# Design review: a nanobody against a Methanobrevibacter protein

The starting design was a nanobody modelled against strands and loops of a Methanobrevibacter protein from the formylmethanofuran dehydrogenase subunit E family. All structures and binding effects described here were computed, not measured.

Target sequence: MISMEDYDEQLAKAKAFHGEICGGIAIGTKLAMYGMELMGMELNQRHKNLIVFLEIDRCMSDAVQAVTGCTMGKRSLKQMYYGKFAVTFYNMDNGEAIRVADADANKSDKKRETKEEMI

Starting nanobody: QVQLVESGGGLVQAGGSLRLSCAASGFTLSRYNVYWYRQAPGKEREWVAAIYDRKGSERYADSVKGRFTISRDNAKNTVYLQMNSLKPEDTAVYYCNVIATDSEYFAIPYWGQGTQVTVSA

Computed backbone of the complex, before any changes:
Amino acid sequence: MISMEDYDEQLAKAKAFHGEICGGIAIGTKLAMYGMELMGMELNQRHKNLIVFLEIDRCMSDAVQAVTGCTMGKRSLKQMYYGKFAVTFYNMDNGEAIRVADADANKSDKKRETKEEMI
Amino acid sequence: QVQLVESGGGLVQAGGSLRLSCAASGFTLSRYNVYWYRQAPGKEREWVAAIYDRKGSERYADSVKGRFTISRDNAKNTVYLQMNSLKPEDTAVYYCNVIATDSEYFAIPYWGQGTQVTVSA
């Protein structure tokens, strides 16, 4: 479902939003595109019923905003905790939710045993 | 752990009122958006109302706007749905829902068991 051409397009949007490309932007773009596919929501259009819940506030959050169009100002994006490279996609119309996480980020999370890394 | 319990449902005649409660335990409810949903037999679950975290701004489905009011009592860790001018079409099981973090740092949905509202003609 996700083509390289679609990924390059969304990555360009994320780069434009963030100001540069980093690992978090590249991974976050892929996670956001995958989450949108699982939710059955087309890219590049507004979905007023979509809310995203972020577990991390780094570069990935900018990629998610760029791909999904969800933002804090529209009340469609909510930060939860600093920790995991993961996003929960929520369809407000029916309450269905899916959580998408990067497996490599989960492996690195095993080294986050102190609160200082998460705050 | 996180638990949500709905209450306040019942049988009421059309034009009547009910107040539903969604009481939370295991977390501070005001830190999260709280959503009310309803599901009538044979129909898909539909959104009814939401109250957003902290300042508590509110949103409503068009079908209930002007008749239903969502509110929060932080001291009781409870969200309410005041339902006025009830119609037979409002008959459903009503659920509250929160996306919250469990002890393993996962943002996941929590649902209550629901409370039945029946509106007779």
């Amino acid at each position: 479902m996700i083509s390289m051409e679609d990924y390059d397009e969304q990555l360009a949007k994320a780069k434009a939003f963030h100001g540069e490309i980093c690992g978090g932007i590249a991974i976050g773009t892929k996670l956001a595109m995958y989450g949108m596919e699982l939710m059955g929501m087309e890219l590049n259009q507004r979905h007023k019923n979509l809310i995203v819940f972020l577990e991390i506030d780094r570069c990935m959050s900018d990629a998610v905003q760029a791909v999904t169009g969800c933002t804090m100002g529209k009340r469609s994006l909510k930060q939860m905790y600093y920790g995991k490279f993961a996003v929960t996609f929520y369809n407000m119309d029916n309450g269905e939710a899916i959580r998408v996480a990067d497996a490599d980020a989960n492996k690195s999370d095993k080294k986050r045993e102190t609160k200082e890394e998460m705050i | 752990q996180v638990q949500l319990v709905e209450s306040g449902g019942g049988l009421v005649q059309a034009g009547g009122s009910l107040r539903l409660s969604c009481a939370a335990s295991g977390f501070t409810l005001s830190r999260y958006n709280v959503y009310w949903y309803r599901q009538a037999p044979g129909k898909e679950r539909e959104w009814v109302a939401a109250i957003y975290d902290r300042k508590g701004s509110e949103r409503y489905a068009d079908s209930v706007k002007g008749r239903f009011t969502i509110s929060r009592d932080n001291a009781k860790n409870t969200v309410y749905l005041q339902m006025n001018s009830l119609k037979p079409e409002d008959t459903a099981v009503y659920y509250c829902n929160v996306i919250a973090t469990d002890s393993e740092y996962f943002a996941i949905p929590y649902w209550g068991q629901g409370t039945q509202v029946t509106v007779s003609a």

Numbering is sequential along each chain, without an antibody scheme. Nanobody framework residues Tyr37, Arg45, Trp47 and Trp111, with CDR1 Tyr35, met the target between Tyr90 and Gly95. CDR2 faced target Arg75 and Lys78, while CDR3 lay across target Phe53, Thr88 and Tyr90 and reached Glu55, Lys84 and Arg99.

## 1. Arg59Ser, Tyr105Asp, Ala107Val

CDR2 Arg59 had no steady partner, and CDR3 Tyr105 grazed target Glu55 and Lys84. CDR3 Ala107 made backbone hydrogen bonds to target Glu55 and Thr88 and rested against Glu55 and Met80.

The predicted verdict was a greatly impaired binder, with no reliable pose. Branched valine may have crowded those backbone bonds.

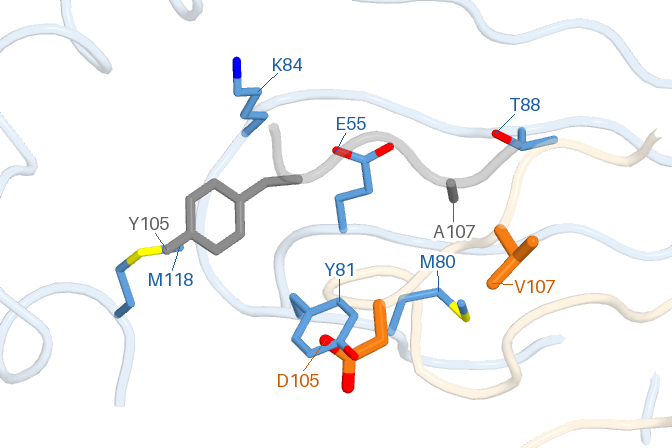
Ala107Val and Tyr105Asp are overlaid on the earlier pose near target Glu55, Lys84 and Thr88 (old side chains gray, new orange, target blue). Dashes in these pictures mark polar contacts in a single prediction; a bond that most other predictions lack is treated as absent in the text.

## 2. Asn97Ile, Ile99Phe, Thr101Tyr

In CDR3, Asn97 hydrogen-bonded to target Tyr90, Ile99 lay against target Phe53 and Tyr90, and Thr101 brushed target Met80.

Against the starting design, predicted binding was far weaker, and no dependable pose emerged. Isoleucine cannot make asparagine's side-chain hydrogen bond, and the added rings may have overfilled the aromatic patch.

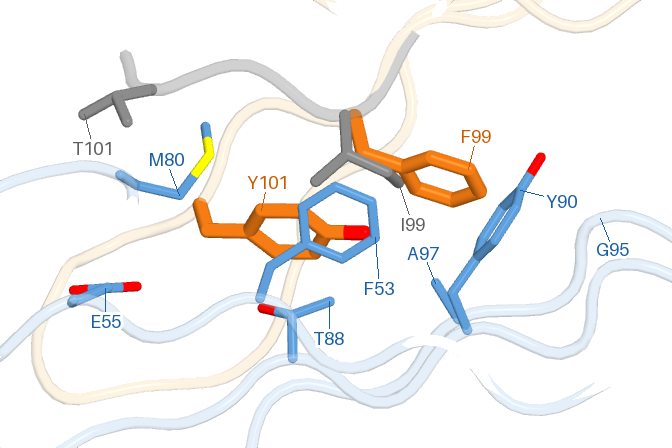
Thr101Tyr and Ile99Phe are overlaid on the earlier pose near target Phe53, Met80 and Tyr90.

## 3. Asn97His, Ile99Leu, Pro109Gly

Binder Asn97 and Ile99 shared target Tyr90, while CDR3 Pro109 sat on target Ala97.

With these mutations, the binder was predicted to hold the target much less firmly, and its placement was uncertain. Replacing rigid proline with glycine may have loosened CDR3.

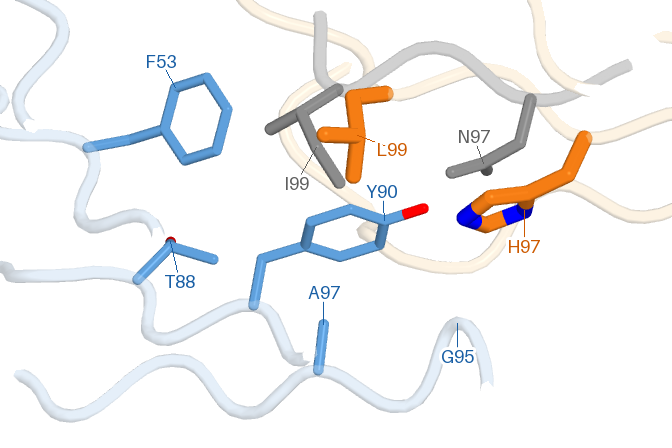
Ile99Leu and Asn97His appear with target Phe53, Thr88 and Tyr90.

## 4. Ile99Leu, Thr101Arg

Binder Ile99 contacted target Phe53 and Tyr90, whereas Thr101 scarcely reached target Met80.

Once both mutations were introduced, the modelled interaction weakened sharply, leaving no clear pose. Leucine's different branching may fit the aromatic pair poorly, although the arginine could equally be responsible.

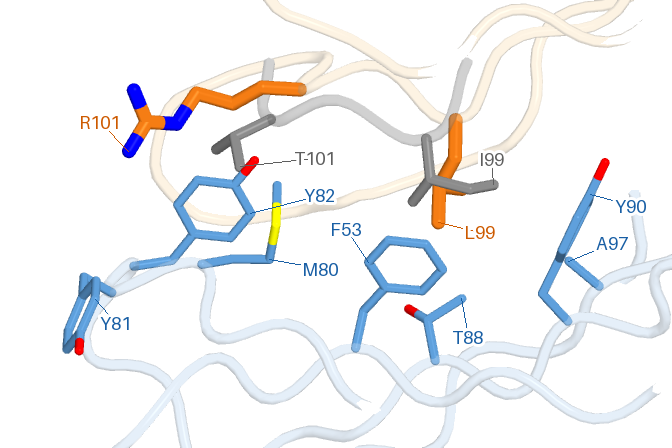
Ile99Leu and Thr101Arg appear with target Phe53, Met80 and Tyr90.

## 5. Arg31Asn, Tyr52Trp

CDR1 Arg31 lightly touched target Lys78, and CDR2 Tyr52 leaned on target Arg75.

The model suggested that these mutations severely hindered recognition, and it offered no trustworthy pose. Tryptophan often pairs well with arginine, but may have been too large here.

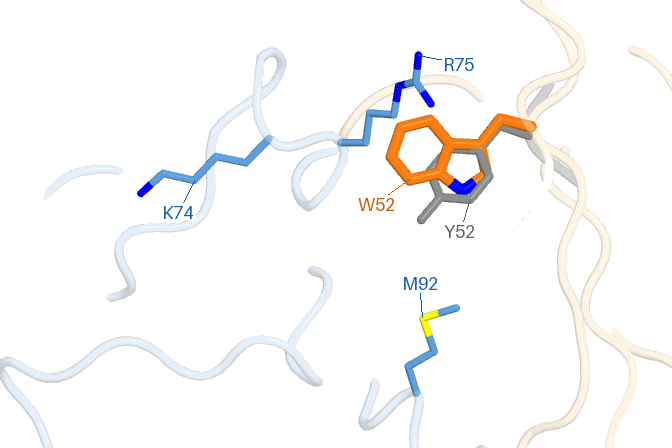
Tyr52Trp is overlaid on the earlier pose near target Lys74, Arg75 and Met92.

## 6. Tyr32Ile, Thr101Asn, Phe106His

CDR1 Tyr32 rested on target Met80, which binder Thr101 grazed. CDR3 Phe106 lay against target Lys84 and Arg99.

The computed verdict was an improved binder, and all three mutations were carried forward. His106 kept both partners, Ile32 and Asn101 made no steady contact, and binder Tyr37 stopped packing against target Tyr90. A smaller, more polar ring may suit the two charged target residues, but the contacts do not clearly explain the gain.

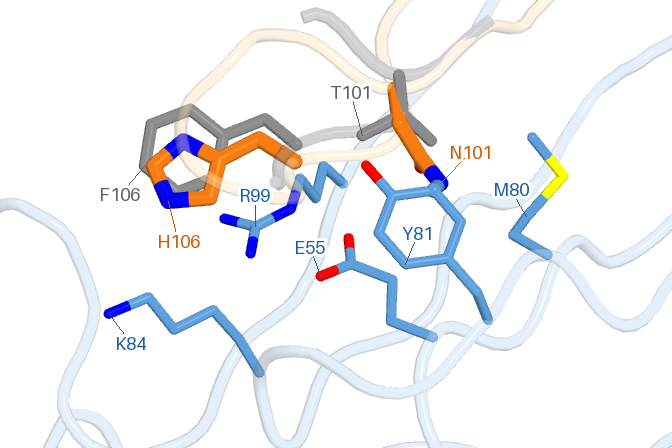
Phe106His and Thr101Asn appear with target Met80, Lys84 and Arg99.

## 7. Ser57Leu, Ile108Ala

CDR2 Ser57 hydrogen-bonded to target Arg75, and CDR3 Ile108 skimmed target Arg99.

Compared with the best design so far, now variant 6, predicted binding was far weaker, without a settled pose. Leucine lacks serine's bonding hydroxyl, and alanine may have left CDR3 less well supported.

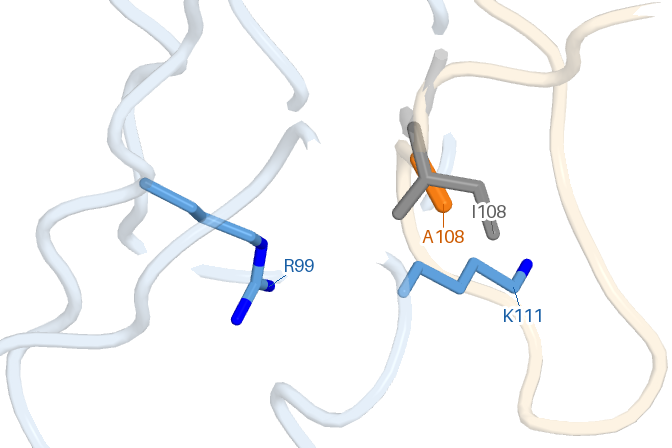
Ile108Ala appears with target Arg99 and Lys111.

## 8. Tyr52Gly, Arg59Lys, Ala107Lys

Binder Tyr52 met target Arg75, Arg59 lacked a regular partner, and the Ala107 backbone bonded to target Glu55 and Thr88.

The mutated binder was expected to grip the target much less firmly and could not be placed reliably. Losing the tyrosine ring, or crowding position 107, may have outweighed any attraction between lysine and target Glu55.

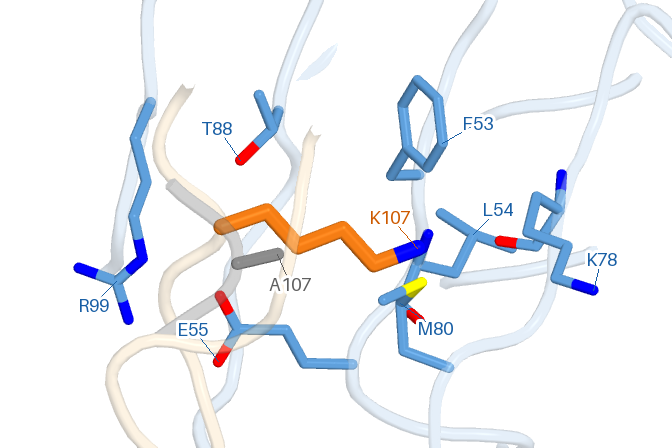
Ala107Lys is overlaid on the earlier pose near target Phe53, Glu55 and Thr88.

## 9. Ile99Phe, His106Trp, Ala107Glu

Binder Ile99 covered target Phe53, Thr88 and Tyr90. His106 adjoined target Lys84 and Arg99, and Ala107 bonded to target Glu55 and Thr88.

With the mutations in place, the predicted interaction weakened greatly, and the pose was unresolved. All three side chains grew, suggesting crowding, and glutamate may have been repelled by target Glu55.

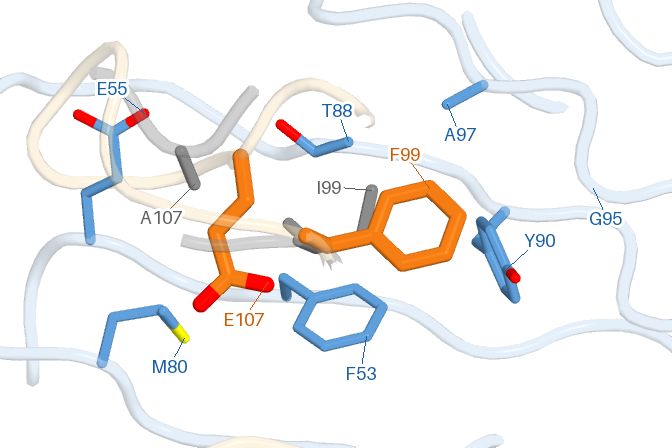
Ala107Glu and Ile99Phe are overlaid on the earlier pose near target Phe53, Glu55 and Tyr90.

## 10. Tyr35Trp, Ile99Asn, Pro109Leu

Binder Tyr35 nestled against target Ile51, Tyr90 and Met92. Ile99 occupied the aromatic patch, and Pro109 touched target Ala97.

The model indicated much poorer recognition, in a different pose. Trp35 met target Lys30, Asn99 hydrogen-bonded to that lysine and touched target Tyr34, and Leu109 contacted target Leu31 and Ala101 through Ala103. Disrupted hydrophobic packing probably disfavored the original site.

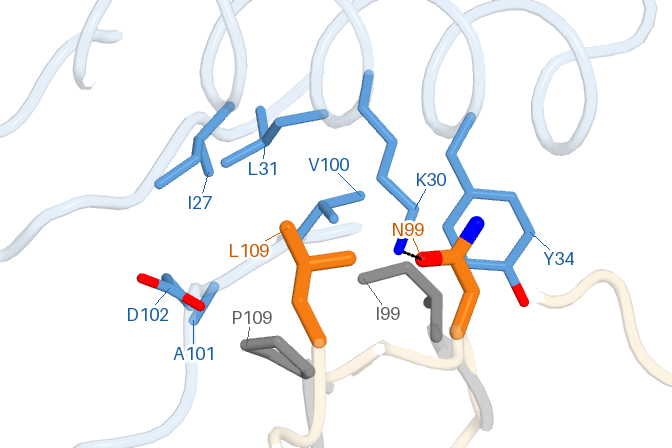
Pro109Leu and Ile99Asn appear near target Lys30, Leu31 and Tyr34, with the earlier binder overlaid on this variant's pose.

## 11. Tyr35Val, His106Arg

Binder Tyr35 spanned target Ile51, Tyr90 and Met92, while His106 sat by target Lys84 and Arg99.

The prediction was a badly impaired binder with no convincing pose. Valine probably lacked tyrosine's reach, and arginine may have been repelled by its two positive neighbors.

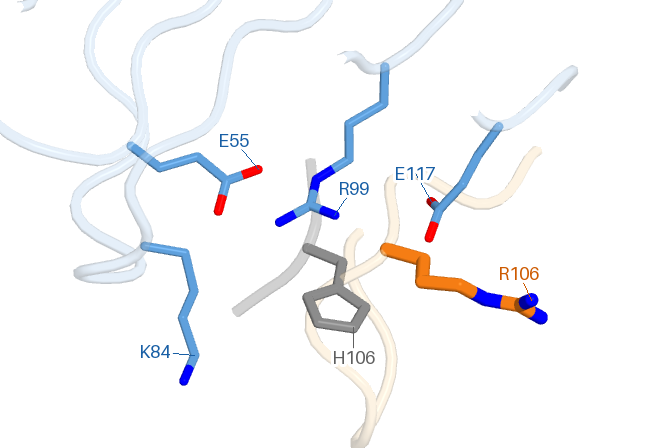
His106Arg appears with target Glu55, Lys84 and Arg99.

## 12. Asn97His, Asp102Val, Ala107Ser

In CDR3, Asn97 bonded to target Tyr90, Asp102 had no consistent contact, and Ala107 bonded to target Glu55 and Thr88.

Relative to variant 6, computed binding was far weaker, and the placement was doubtful. Histidine may have disturbed the bond to target Tyr90, and even serine might crowd position 107, but neither was tested alone.

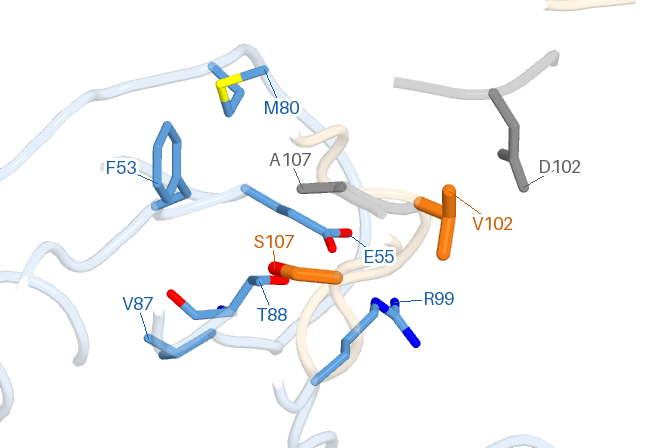
Ala107Ser and Asp102Val are overlaid on the earlier pose near target Glu55, Met80 and Thr88.

## 13. Ala50Gln, Arg59Leu, Ile99Ala

In CDR2, Ala50 just reached target Met92 and Arg59 had no lasting contact. Binder Ile99 lay on target Phe53, Thr88 and Tyr90.

This variant was predicted to hold the target far less firmly, and its pose changed. Gln50 hydrogen-bonded to target Thr88, Leu59 lay along target Ala97 through Arg99, and Ala99 touched target Phe53 and Met80. Shortening binder Ile99 may have removed an anchor.

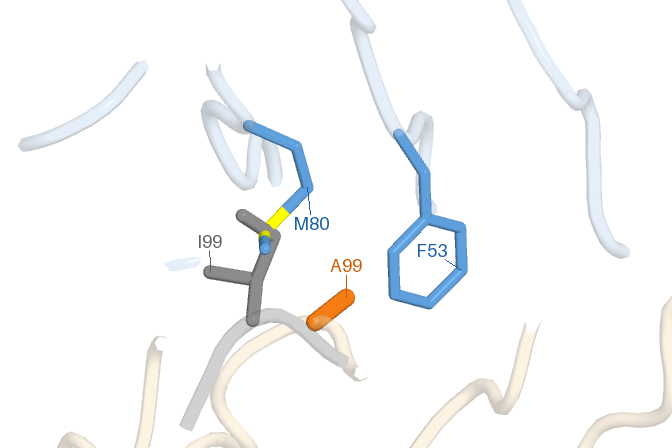
Ile99Ala appears near target Phe53 and Met80, with the earlier binder overlaid on this variant's pose.

## 14. Ala50Gly, Glu104Pro, Ala107Trp

Binder Ala50 brushed target Met92, CDR3 Glu104 grazed target Lys84, and Ala107 bonded to target Glu55 and Thr88.

After these mutations, the modelled interaction became much weaker, with no credible pose. Tryptophan probably obstructed the backbone's close approach, and proline may have distorted the loop.

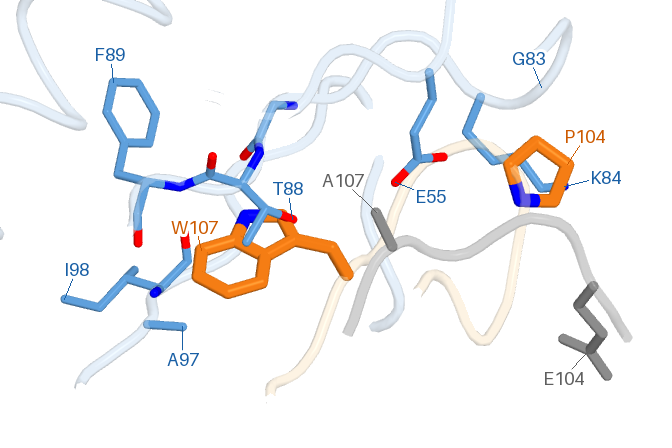
Ala107Trp and Glu104Pro are overlaid on the earlier pose near target Glu55, Lys84 and Thr88.

## 15. Ala100Ser, Tyr105Ser

Both CDR3 residues made only glancing contacts: Ala100 with target Met80, and Tyr105 with target Glu55, Tyr82 and Lys84.

The model suggested enhanced recognition over variant 6, and both mutations were kept. Ser100 lightly touched target Met80 and Tyr82, and Ser105 settled against that tyrosine. Binder Glu104 regained a backbone hydrogen bond to target Lys84 seen in the starting design. The small polar serines may together have let the loop sit closer.

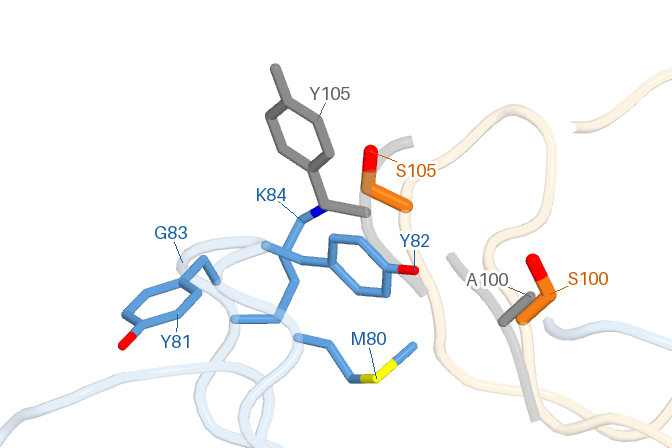
Tyr105Ser and Ala100Ser appear with target Met80, Tyr82 and Lys84.

## 16. Tyr35Arg, Ser103Ala, Ala107Tyr

Binder Tyr35 covered target Ile51, Tyr90 and Met92. CDR3 Ser103 had no stable partner, and Ala107 bonded to target Glu55 and Thr88.

Against the best design so far, now variant 15, predicted binding was far weaker, with an uncertain pose. Charge on a hydrophobic patch and bulk at position 107 are both plausible causes.

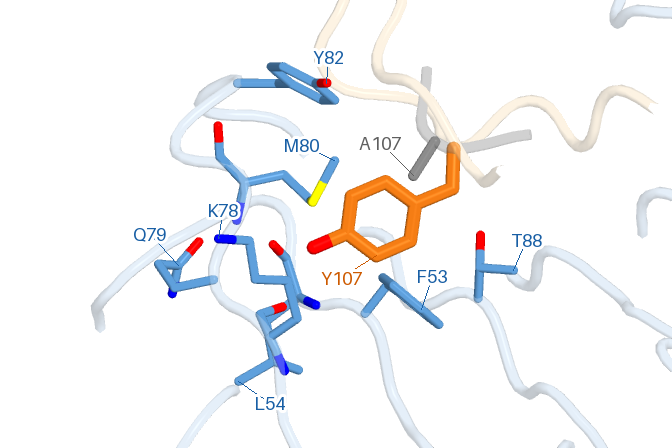
Ala107Tyr is overlaid on the earlier pose near target Phe53, Met80 and Thr88.

## 17. Ser105Thr, Ile108Phe

Binder Ser105 rested against target Tyr82, and Ile108 made marginal contact with target Arg99.

With this pair, the binder's predicted hold was much looser, and no reliable pose remained. Either larger side chain might have displaced CDR3, though the contacts do not settle why.

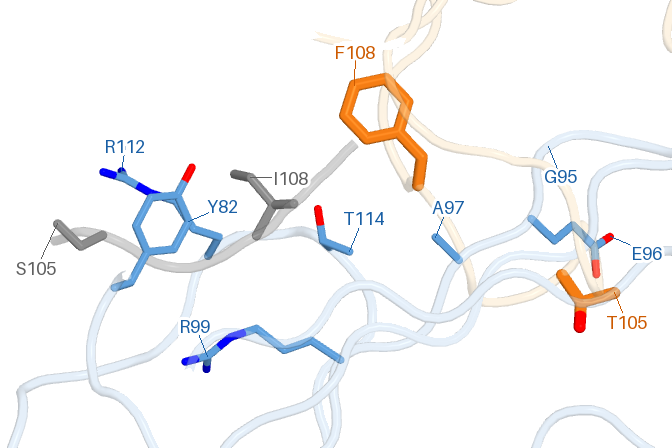
Ile108Phe and Ser105Thr are overlaid on the earlier pose near target Tyr82, Ala97 and Arg99.

## What this target wants from a binder

Variant 15 was the best overall, with far better predicted binding than the start and a confidently modelled interface. It carried Tyr32Ile, Ala100Ser, Thr101Asn, Tyr105Ser and Phe106His.

Final nanobody: QVQLVESGGGLVQAGGSLRLSCAASGFTLSRINVYWYRQAPGKEREWVAAIYDRKGSERYADSVKGRFTISRDNAKNTVYLQMNSLKPEDTAVYYCNVISNDSESHAIPYWGQGTQVTVSA

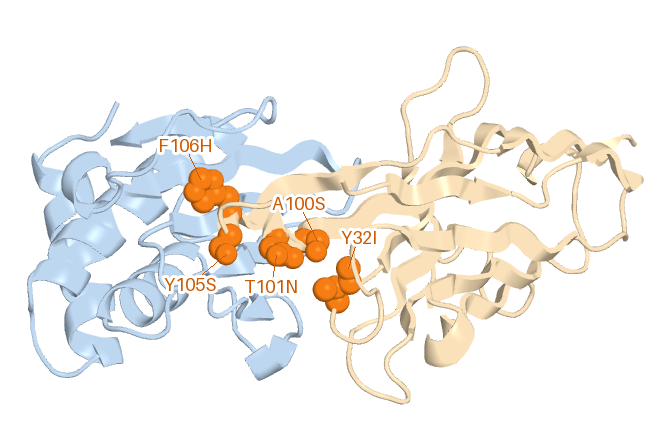
The final complex shows the target in pale blue, the binder in pale orange and the mutated side chains as orange spheres.

Mutations always came in groups, so preferences at single positions are inferences. The predictions favor a hydrophobic center, with binder Tyr35 on target Ile51, Tyr90 and Met92, and binder Ile99 on target Phe53, Thr88 and Tyr90. Around it, they favor hydrogen bonds from binder Tyr37 and Asn97 to target Tyr90, and a small Ala107 whose backbone reaches target Glu55 and Thr88.

The favored design also keeps the framework against target Met92 through Gly95, binder Tyr52 on target Arg75, binder Pro109 on target Ala97, and a salt bridge from binder Asp53 to target Lys78. Near target Tyr82 and Lys84, the predictions favor small polar residues at binder positions 100, 101 and 105, with histidine at 106. They argue against enlarging binder Ala107, replacing Tyr35, Asn97, Ile99 or Ile108, or putting bulk or positive charge at position 106.